The target is a core-binding (CB) domain-containing protein from Hymenobacter, and the sequence shown may be a single domain of it.

Target sequence: MLHTAAFTTWMLNQGYPPKTPRAYLRDIERAVARTGVALEPISVANTNQLLHRIDNESLARTRKQISNDKSAVNCYHEFRTGLALPGYKRRGAQLAAAV

Starting antibody Fv, numbered sequentially along each chain: VH: QVQLLESGAVLARPGTSVKISCKASGFDEDLLNSHWVKQRPGQGLEWIGGNLYLFGLTMYDPKFQGRVTITADTSTSTVFMELSSLRSEDTAVYYCARKLSFSFAYWGQGTLVTVSS VL: DIQMTQSPSSLSASVGDRVTITCKASQDIRLSLSWYQQKPEKAPKSLIYYTSFLEDGVPSRFSGSGSGTDYTLTISSLQPEDFATYYCLQSRSNTSTFGGGTKVEIK

Predicted structure:
Amino acid sequence: MLHTAAFTTWMLNQGYPPKTPRAYLRDIERAVARTGVALEPISVANTNQLLHRIDNESLARTRKQISNDKSAVNCYHEFRTGLALPGYKRRGAQLAAAV
Amino acid sequence: QVQLLESGAVLARPGTSVKISCKASGFDEDLLNSHWVKQRPGQGLEWIGGNLYLFGLTMYDPKFQGRVTITADTSTSTVFMELSSLRSEDTAVYYCARKLSFSFAYWGQGTLVTVSS
Amino acid sequence: DIQMTQSPSSLSASVGDRVTITCKASQDIRLSLSWYQQKPEKAPKSLIYYTSFLEDGVPSRFSGSGSGTDYTLTISSLQPEDFATYYCLQSRSNTSTFGGGTKVEIK
């Protein structure tokens, strides 16, 4: 079960735009439903498995759609663990939230 | 489910070292956000340090810097804390904990270290 | 270094009382505060994470609030099993700091 309310509050506190948390949660929920890969209980292994499945959708989905899903999943992982996965770059909010 | 099991109680002499282990099950071995907490008899909780193993980062409270070393062995899902140059004020219970969403969500049972001359 | 001042250090209360415990940080901790309950000879138990979100299985009589430097744990109607010592923890960055604790005793 995703920590929906806490994730939303954390994202707003990080300086993400007001509508971004809802969009990210929708992208995560759709990705989980589409791939069958659960993100909770949170782990690097589960997160990487989901990210891998999203990458393998390139024939059915645009590069933009895949990038959006990966950003949402990585953002949720960072909220849960306090650590961005190697290679993850925050989209849009990284400089505004740095302080 | 997630469980943290610490090594057994230790009797130690001043000036020696102790190494405590914390074995986890149900954790992601590749991302150890493990922390150590000290509690002297009848006293409050005191953060010692934490290990962000995946990124090669270990952070310590300045009071413990130089005497404490936190390490991990992902092959056995075990985190260690070594405290050197032991003193009588190091007599305490030492807890390991796993941090998730800004909270120590899981705790070991505690390891009593007694330092006596 | 972020310092945490927890008050009161102890209190006496009766079953059914409303209990309020406060933690003040020396600087803004951006909601990165959690609350723990500890009974004698037991490991601490997490109650609340990220200021106000209850851990699974924690009764709804527990609530957390606050922002910036000022944070509060409230027990709306104290029960016999709630007599314990309570701690806050700040975790804004990669380091953490406990408050001094509040011992809640039966009156």

All structures and binding effects described here are computed predictions that only experiments could confirm.

## Mutant 1: VH F55Y

VH F55, in CDR-H2, rests against L83, L85 and P86 in a target loop. Predicted binding by the F55Y mutant surpasses that of the starting design, and it becomes the baseline.

The tyrosine keeps those contacts, adds target A84, and hydrogen bonds to the backbone of L83 and A84. The loop offers nonpolar side chains alongside accessible backbone, so a ring tipped with a hydroxyl probably satisfies both.

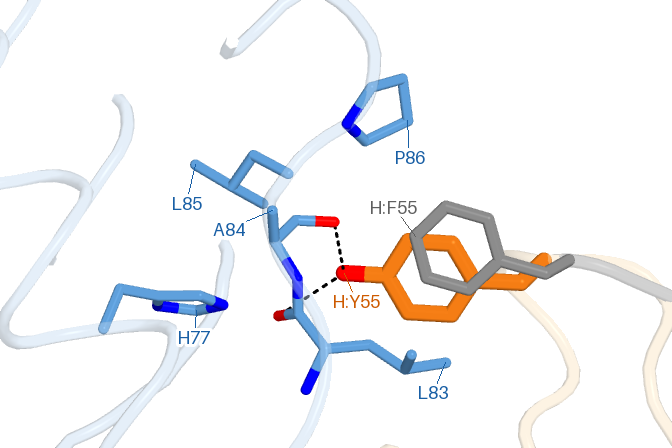
VH F55Y beside target L83, A84, L85 and P86, with the old side chain in gray, the new one in orange and target residues in blue. The close-ups each come from a single predicted structure, whose polar contacts are dashed; the text follows the consensus of the predictions, so the two can differ.

## Mutant 2: VH N33D and VL L31R

VH N33, in CDR-H1, hydrogen bonds to the backbone of target T81, while VL L31, in CDR-L1, leans on target N13. Together, N33D and L31R yield a looser predicted binder, and the baseline stands.

VH D33 only grazes T81, and VL R31 makes slight contact with target T9 and N13. VH L32 also loses target V44 and T81, and VL R30 loses its backbone hydrogen bond to N13. Aspartate lacks asparagine's amide donor, which could explain the missing bond to T81, although either edit may be responsible for the decline.

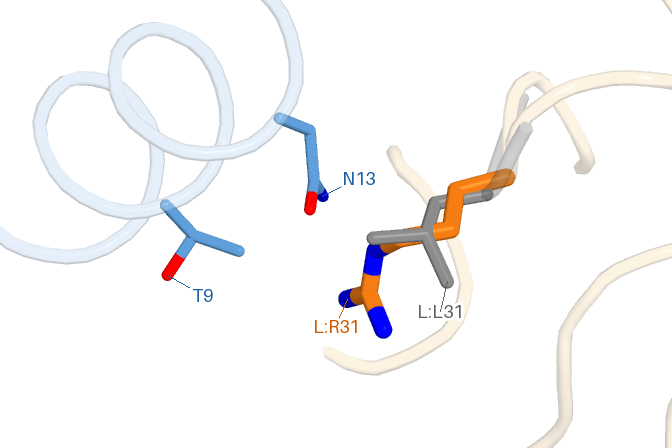
VL L31R near target T9 and N13.

## Mutant 3: VL Y50T and F53Q

Both positions lie in CDR-L2, facing the target's N-terminal helix. VL Y50 covers target T9 and W10 and hydrogen bonds to N13, and VL F53 lies over target A5, A6 and T9. The pair of edits seems to diminish modelled affinity sharply and is discarded.

No reliable binding arrangement emerges. Replacing two rings with smaller polar side chains probably strips away much of the surface that covers this helix, though the edits cannot be judged separately.

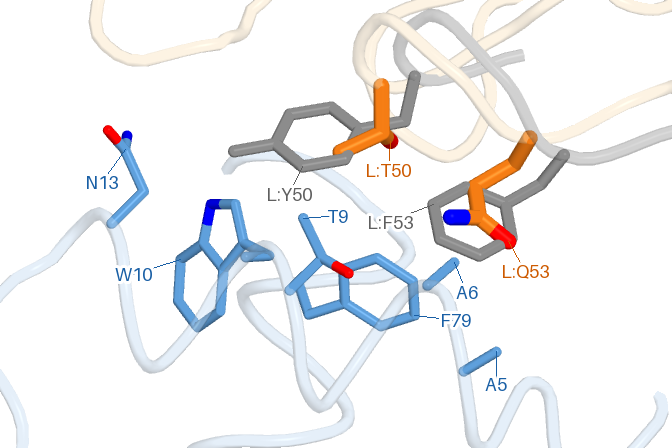
VL Y50T and F53Q with target A5, A6, T9, W10 and N13.

## Mutant 4: VH L100D

VH L100, in CDR-H3, sits against target I42 and R80. Predicted binding by the L100D mutant trails far behind that of the baseline, which is kept.

The antibody can no longer be placed on the target with confidence. An acid beside an arginine looks attractive, but aspartate is short. It may give up the nonpolar contact with I42 without bringing its charge into a position to pair with R80.

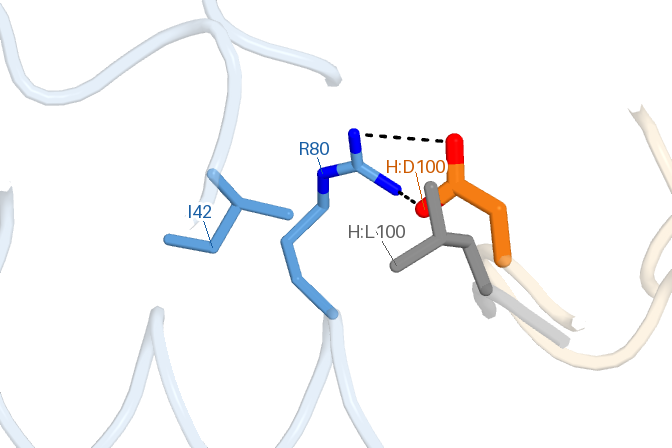
VH L100D beside target I42 and R80.

## Mutant 5: VH S101G and VL F53L

VH S101, in CDR-H3, touches target F79 and hydrogen bonds to R80, including a link between the two backbones. VL F53 covers target A5, A6 and T9. Applied together, S101G and F53L yield a much looser predicted binder, and neither is retained.

The model finds no dependable complex. Glycine removes a hydroxyl and makes the loop more flexible, while leucine removes a flat aromatic face, and this mutant alone cannot tell those effects apart.

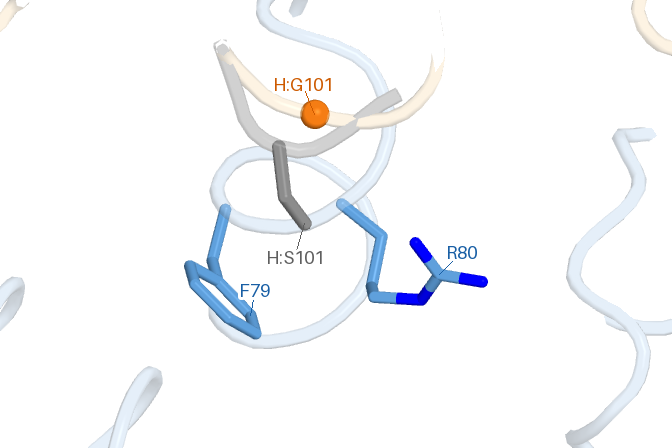
VH S101G next to target F79 and R80.

## Mutant 6: VH S101W

This edit puts tryptophan in place of the VH serine that sits against target F79 and bonds to R80. S101W seems to cut predicted affinity severely, so the serine stays.

The mutant has no well-defined binding mode. A residue whose backbone bonds directly to the target probably has little room around it, and an indole could force the two backbones apart while also forfeiting the serine hydroxyl.

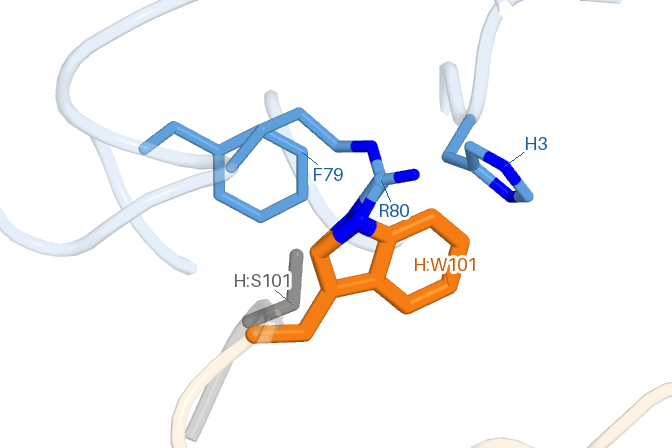
VH S101W with target H3, F79 and R80.

## Mutant 7: VH L52V and L100I

VH L52, in CDR-H2, contacts target L83, and VH L100 contacts target I42 and R80. Computed binding by the L52V and L100I mutant trails that of the baseline, and both edits are dropped.

VH V52 still reaches L83, but VH I100 merely brushes I42 and R80. VH L32 also loses target T81, and VH S101 loses target F79. The contacts point toward L100I, whose branch close to the backbone may fit poorly, but the edit is not isolated.

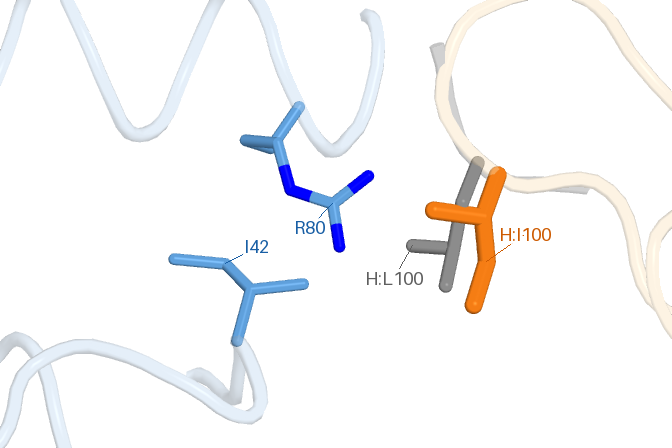
VH L100I beside target I42 and R80.

## Mutant 8: VH L100G and VL L31E

These edits remove the VH leucine that meets target I42 and R80 and put an acid in place of the VL leucine that meets target N13. The combination yields a far looser binder in the prediction, leaving the baseline unchanged.

No trustworthy complex is obtained. Glycine leaves nothing to fill the space by I42 and R80, which plausibly accounts for the loss, although the new VL charge may contribute.

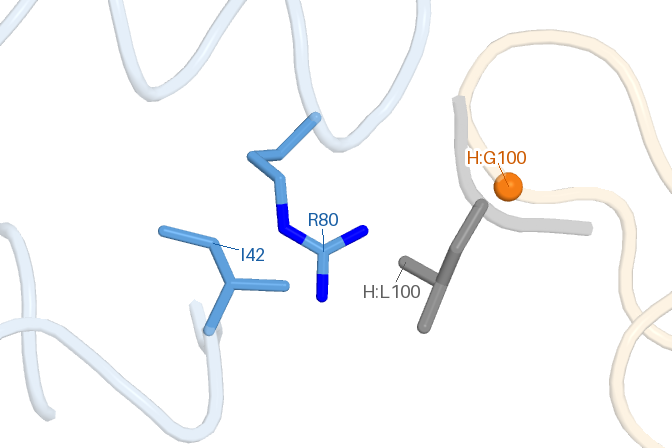
VH L100G at the site facing target I42 and R80.

## Mutant 9: VL F53L

The VL phenylalanine over target A5, A6 and T9 is now changed by itself. F53L seems to diminish predicted affinity greatly and is not adopted.

Again the binding arrangement is uncertain, so hydrophobicity alone appears insufficient here. Small target side chains make a shallow helix face that a flat ring probably covers better than a branched chain does. Because F53L is enough to reproduce the outcome of mutant 5, that mutant says little about VH S101G.

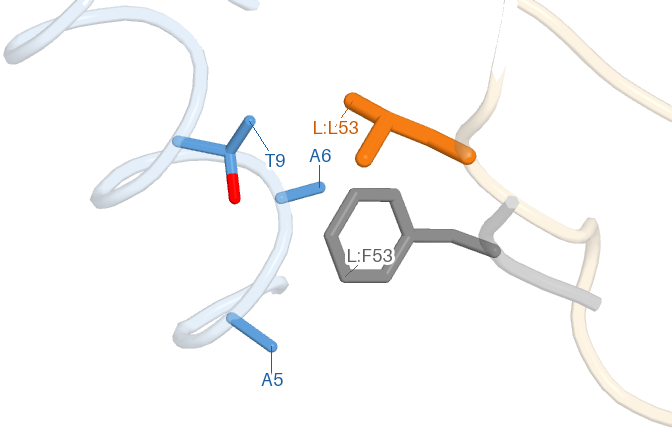
VL F53L over target A5, A6 and T9.

## Mutant 10: VH D28T and F102Y

VH D28, in CDR-H1, touches target S43, and VH F102, in CDR-H3, rests on target W10. Predicted binding by the D28T and F102Y mutant exceeds that of the baseline, and both edits are carried forward.

VH T28 has no persistent contact with the target, whereas VH Y102 stays against W10 and adds a hydrogen bond to it. As with VH F55Y, a hydroxyl on an already seated ring is a plausible source of the gain. Removing the charge at VH position 28 could also help, and the two effects are not separated.

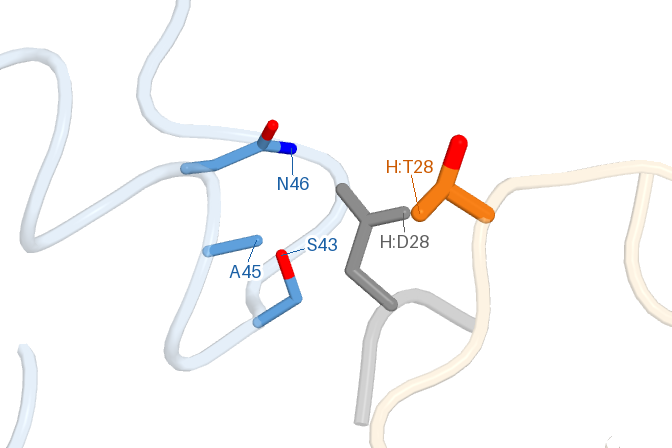
VH D28T near target S43, A45 and N46.

## Mutant 11: VH L52V

This edit, now made alone, shortens the VH leucine that contacts target L83. L52V yields a binder predicted to be about equivalent to the baseline, and it is not carried forward.

The valine still meets L83. Nearby, VH L31 gains contact with target T81 while VH L32 loses target V44. A smaller aliphatic residue appears adequate, which strengthens the suspicion that L100I caused the decline in mutant 7, although the baseline has changed since then.

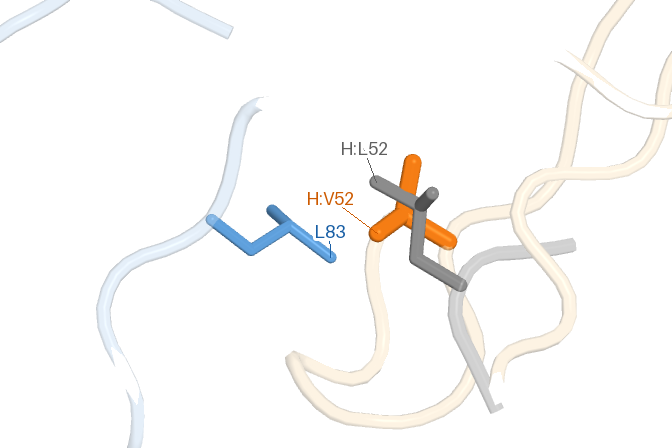
VH L52V against target L83.

## Mutant 12: VH L100E and VL T51S

VH L100 lies against target I42 and R80, while VL T51, in CDR-L2, makes no consistent target contact. The two edits seem to enhance predicted affinity, and this mutant becomes the baseline.

VH E100 keeps the contact with I42 and forms a salt bridge with R80. VH R98 gains a hydrogen bond to the I42 backbone, VL L31 loses its hold on target N13, and VL S51 stays out of contact.

Glutamate is one methylene longer than the aspartate of mutant 4, which probably lets it lie along I42 and still deliver its charge to R80. That makes L100E the likelier contributor, though an indirect effect of T51S is not excluded.

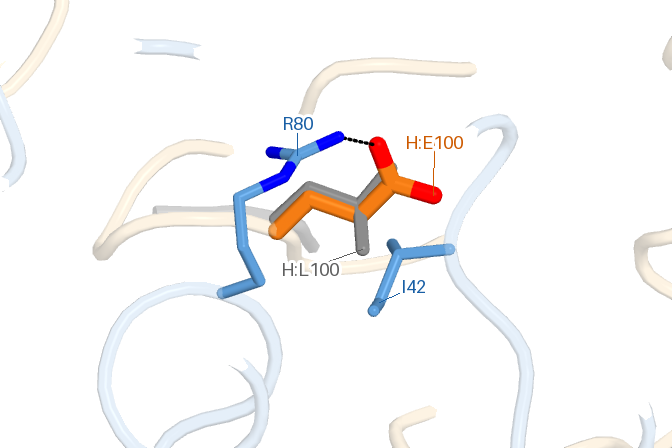
VH L100E beside target I42 and R80.

## Mutant 13: VH K99Q and VL Y49S

VH K99, in CDR-H3, only skims target R80. VL Y49, a framework residue adjoining CDR-L2, lies against target H3 and A6 and hydrogen bonds to H3. Modelled binding by the K99Q and Y49S mutant falls far below that of the baseline, and neither edit is kept.

The prediction does not settle on a credible complex. Serine is probably too short to replace the tyrosine's contacts, but K99Q could also matter by altering the shape of CDR-H3.

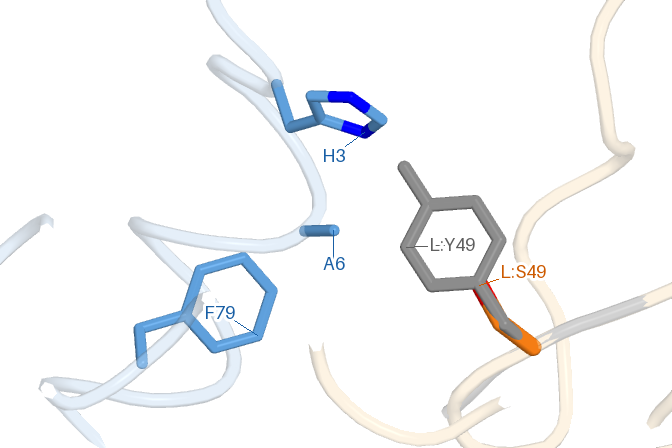
VL Y49S with target H3, A6 and F79, shown with the mutant superimposed on the baseline's pose.

## Mutant 14: VH Y55K and VL Y49W

In the current baseline, VH Y55 contacts target L83, A84 and P86 and bonds to the A84 backbone. VL Y49 engages target H3 and A6. Y55K with Y49W yields a much looser predicted binder, so both tyrosines remain.

The antibody shifts on the target, and VH K55 makes no lasting contact. VL W49 touches target H3, A6 and F79 but lacks the hydrogen bond to H3. VH S101 gains a bond to the target R80 backbone, yet VH F27, L52 and R98 lose target P41, L83 and I42, respectively. Lysine probably suits the nonpolar loop poorly, and the larger indole may help displace the antibody.

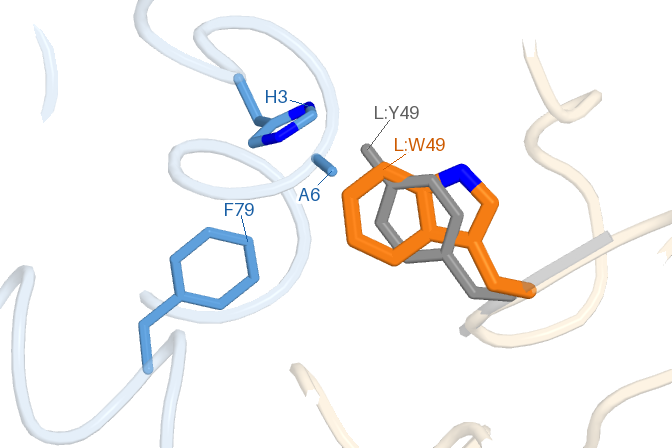
VL Y49W with target H3, A6 and F79.

## Mutant 15: VH L52I and L54W

In CDR-H2, VH L52 contacts target L83 and VH L54 contacts target V44. These edits seem to leave predicted affinity essentially intact, and the baseline is retained.

VH I52 keeps L83, while VH W54 spreads across target V44, T81, L83 and L85. VH Y53 picks up V44, VH L32 trades V44 for target S43, and VH E100 lies closer against target R80. The site evidently has room for a large ring, but the contacts do not explain why broader coverage brings no gain.

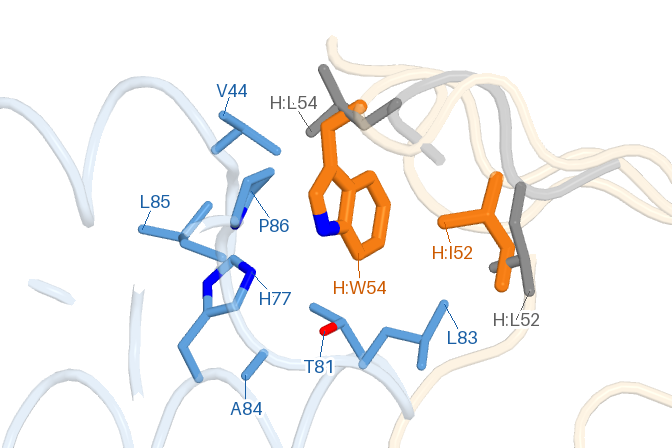
VH L54W and L52I among target V44, T81, L83 and L85.

## Mutant 16: VL S93K

VL S93, in CDR-L3, has no regular contact with the target. Predicted binding by the S93K mutant resembles that of the baseline, and the edit is not kept.

The lysine likewise finds no partner. The position probably lies too far from the target for extra length or charge to matter.

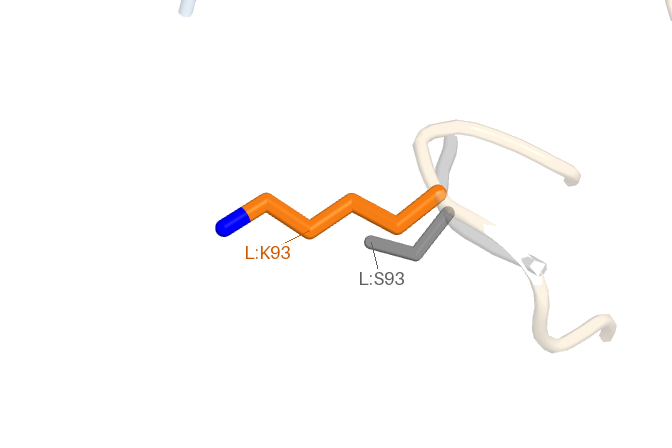
VL S93K, with no target residue close enough to be drawn.

## Mutant 17: VL L31T and Y50I

VL L31 now makes only glancing contact with target T9 and N13. VL Y50 covers target T9 and W10 and hydrogen bonds to N13. L31T with Y50I yields a far looser binder by prediction, and both are discarded.

VL T31 touches N13, and VL I50 touches T9 and target F79 but loses W10 and the bond to N13. Across the interface, VH E29 gains target S43 and V44, while VH D30 loses its bond to V44, VH L32 loses V44, and VH F27 loses target P41. Loss of the tyrosine is the likelier cause, consistent with mutant 3, though neither mutant changes it alone.

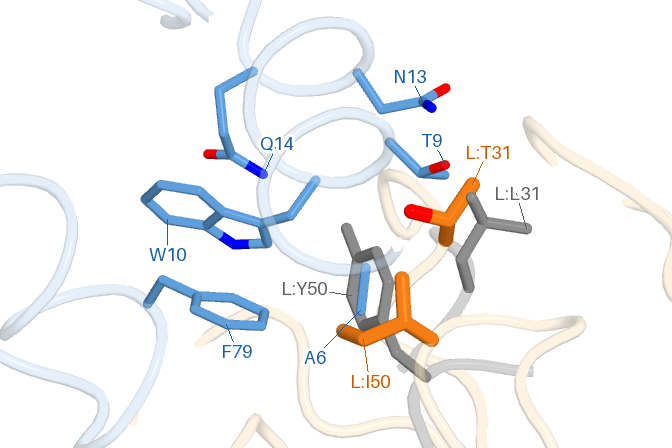
VL Y50I and L31T with target T9, W10, N13 and F79.

## Mutant 18: VH G56N

VH G56, in CDR-H2, makes no sustained target contact. G56N seems to leave computed affinity about where it was, and the baseline stands.

The asparagine does not engage the target either. The loop apparently accepts a side chain here without gaining from it.

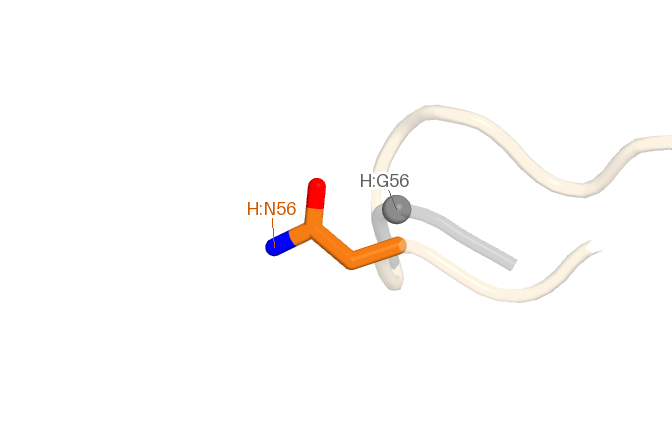
VH G56N, with no target residue near enough to appear.

## The final design and what the target favors

The best design overall is mutant 12, which carries VH D28T, F55Y, L100E and F102Y together with VL T51S. It is predicted to bind far better than the starting design, with a confidently modelled interface.

Final sequence: VH: QVQLLESGAVLARPGTSVKISCKASGFTEDLLNSHWVKQRPGQGLEWIGGNLYLYGLTMYDPKFQGRVTITADTSTSTVFMELSSLRSEDTAVYYCARKESYSFAYWGQGTLVTVSS VL: DIQMTQSPSSLSASVGDRVTITCKASQDIRLSLSWYQQKPEKAPKSLIYYSSFLEDGVPSRFSGSGSGTDYTLTISSLQPEDFATYYCLQSRSNTSTFGGGTKVEIK

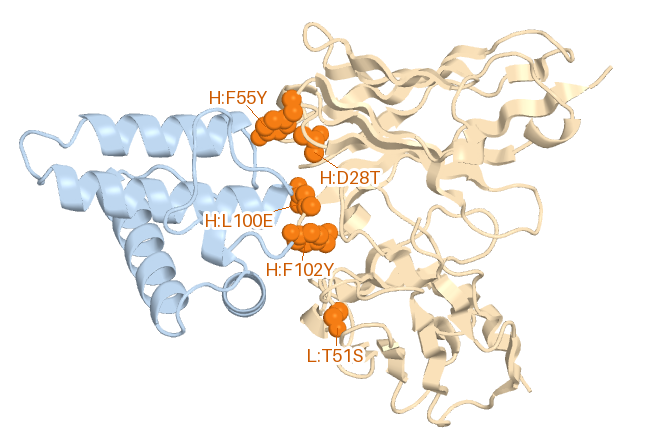
The final complex, with the target in pale blue, the binder in pale orange and the side chains that differ from the start as orange spheres.

Along the target's N-terminal helix and the adjoining H3, the predictions favor aromatic side chains: VL Y49 at H3 and A6, VL F53 over A5, A6 and T9, and VL Y50 and VH Y102 at W10. The tyrosines also supply hydrogen bonds, to target H3, N13 and W10. The evidence is most direct for VL F53, since the others are changed only in pairs.

Around target I42 and F79 to T81, they favor a close polar fit. VH position 100 appears best served by glutamate, long enough to touch I42 and pair with R80. A small serine at VH 101 bonds to R80, while VH N33 and R98 bond to the target backbone at T81 and I42. At the target loop from L83 to P86, the preference is for tyrosine at VH 55, supported by an aliphatic residue at VH 52, with VH L32 and L54 covering nearby target V44.

The predictions disfavor leucine at VL 53, aspartate at VH 100 and tryptophan at VH 101. Paired edits also caution against replacing the tyrosines at VL 49, VL 50 and VH 55, against aspartate at VH 33, and against glycine or isoleucine at VH 100. Extra bulk at VH 54 and new side chains at the noncontacting VH 56 and VL 93 offer no evident predicted benefit.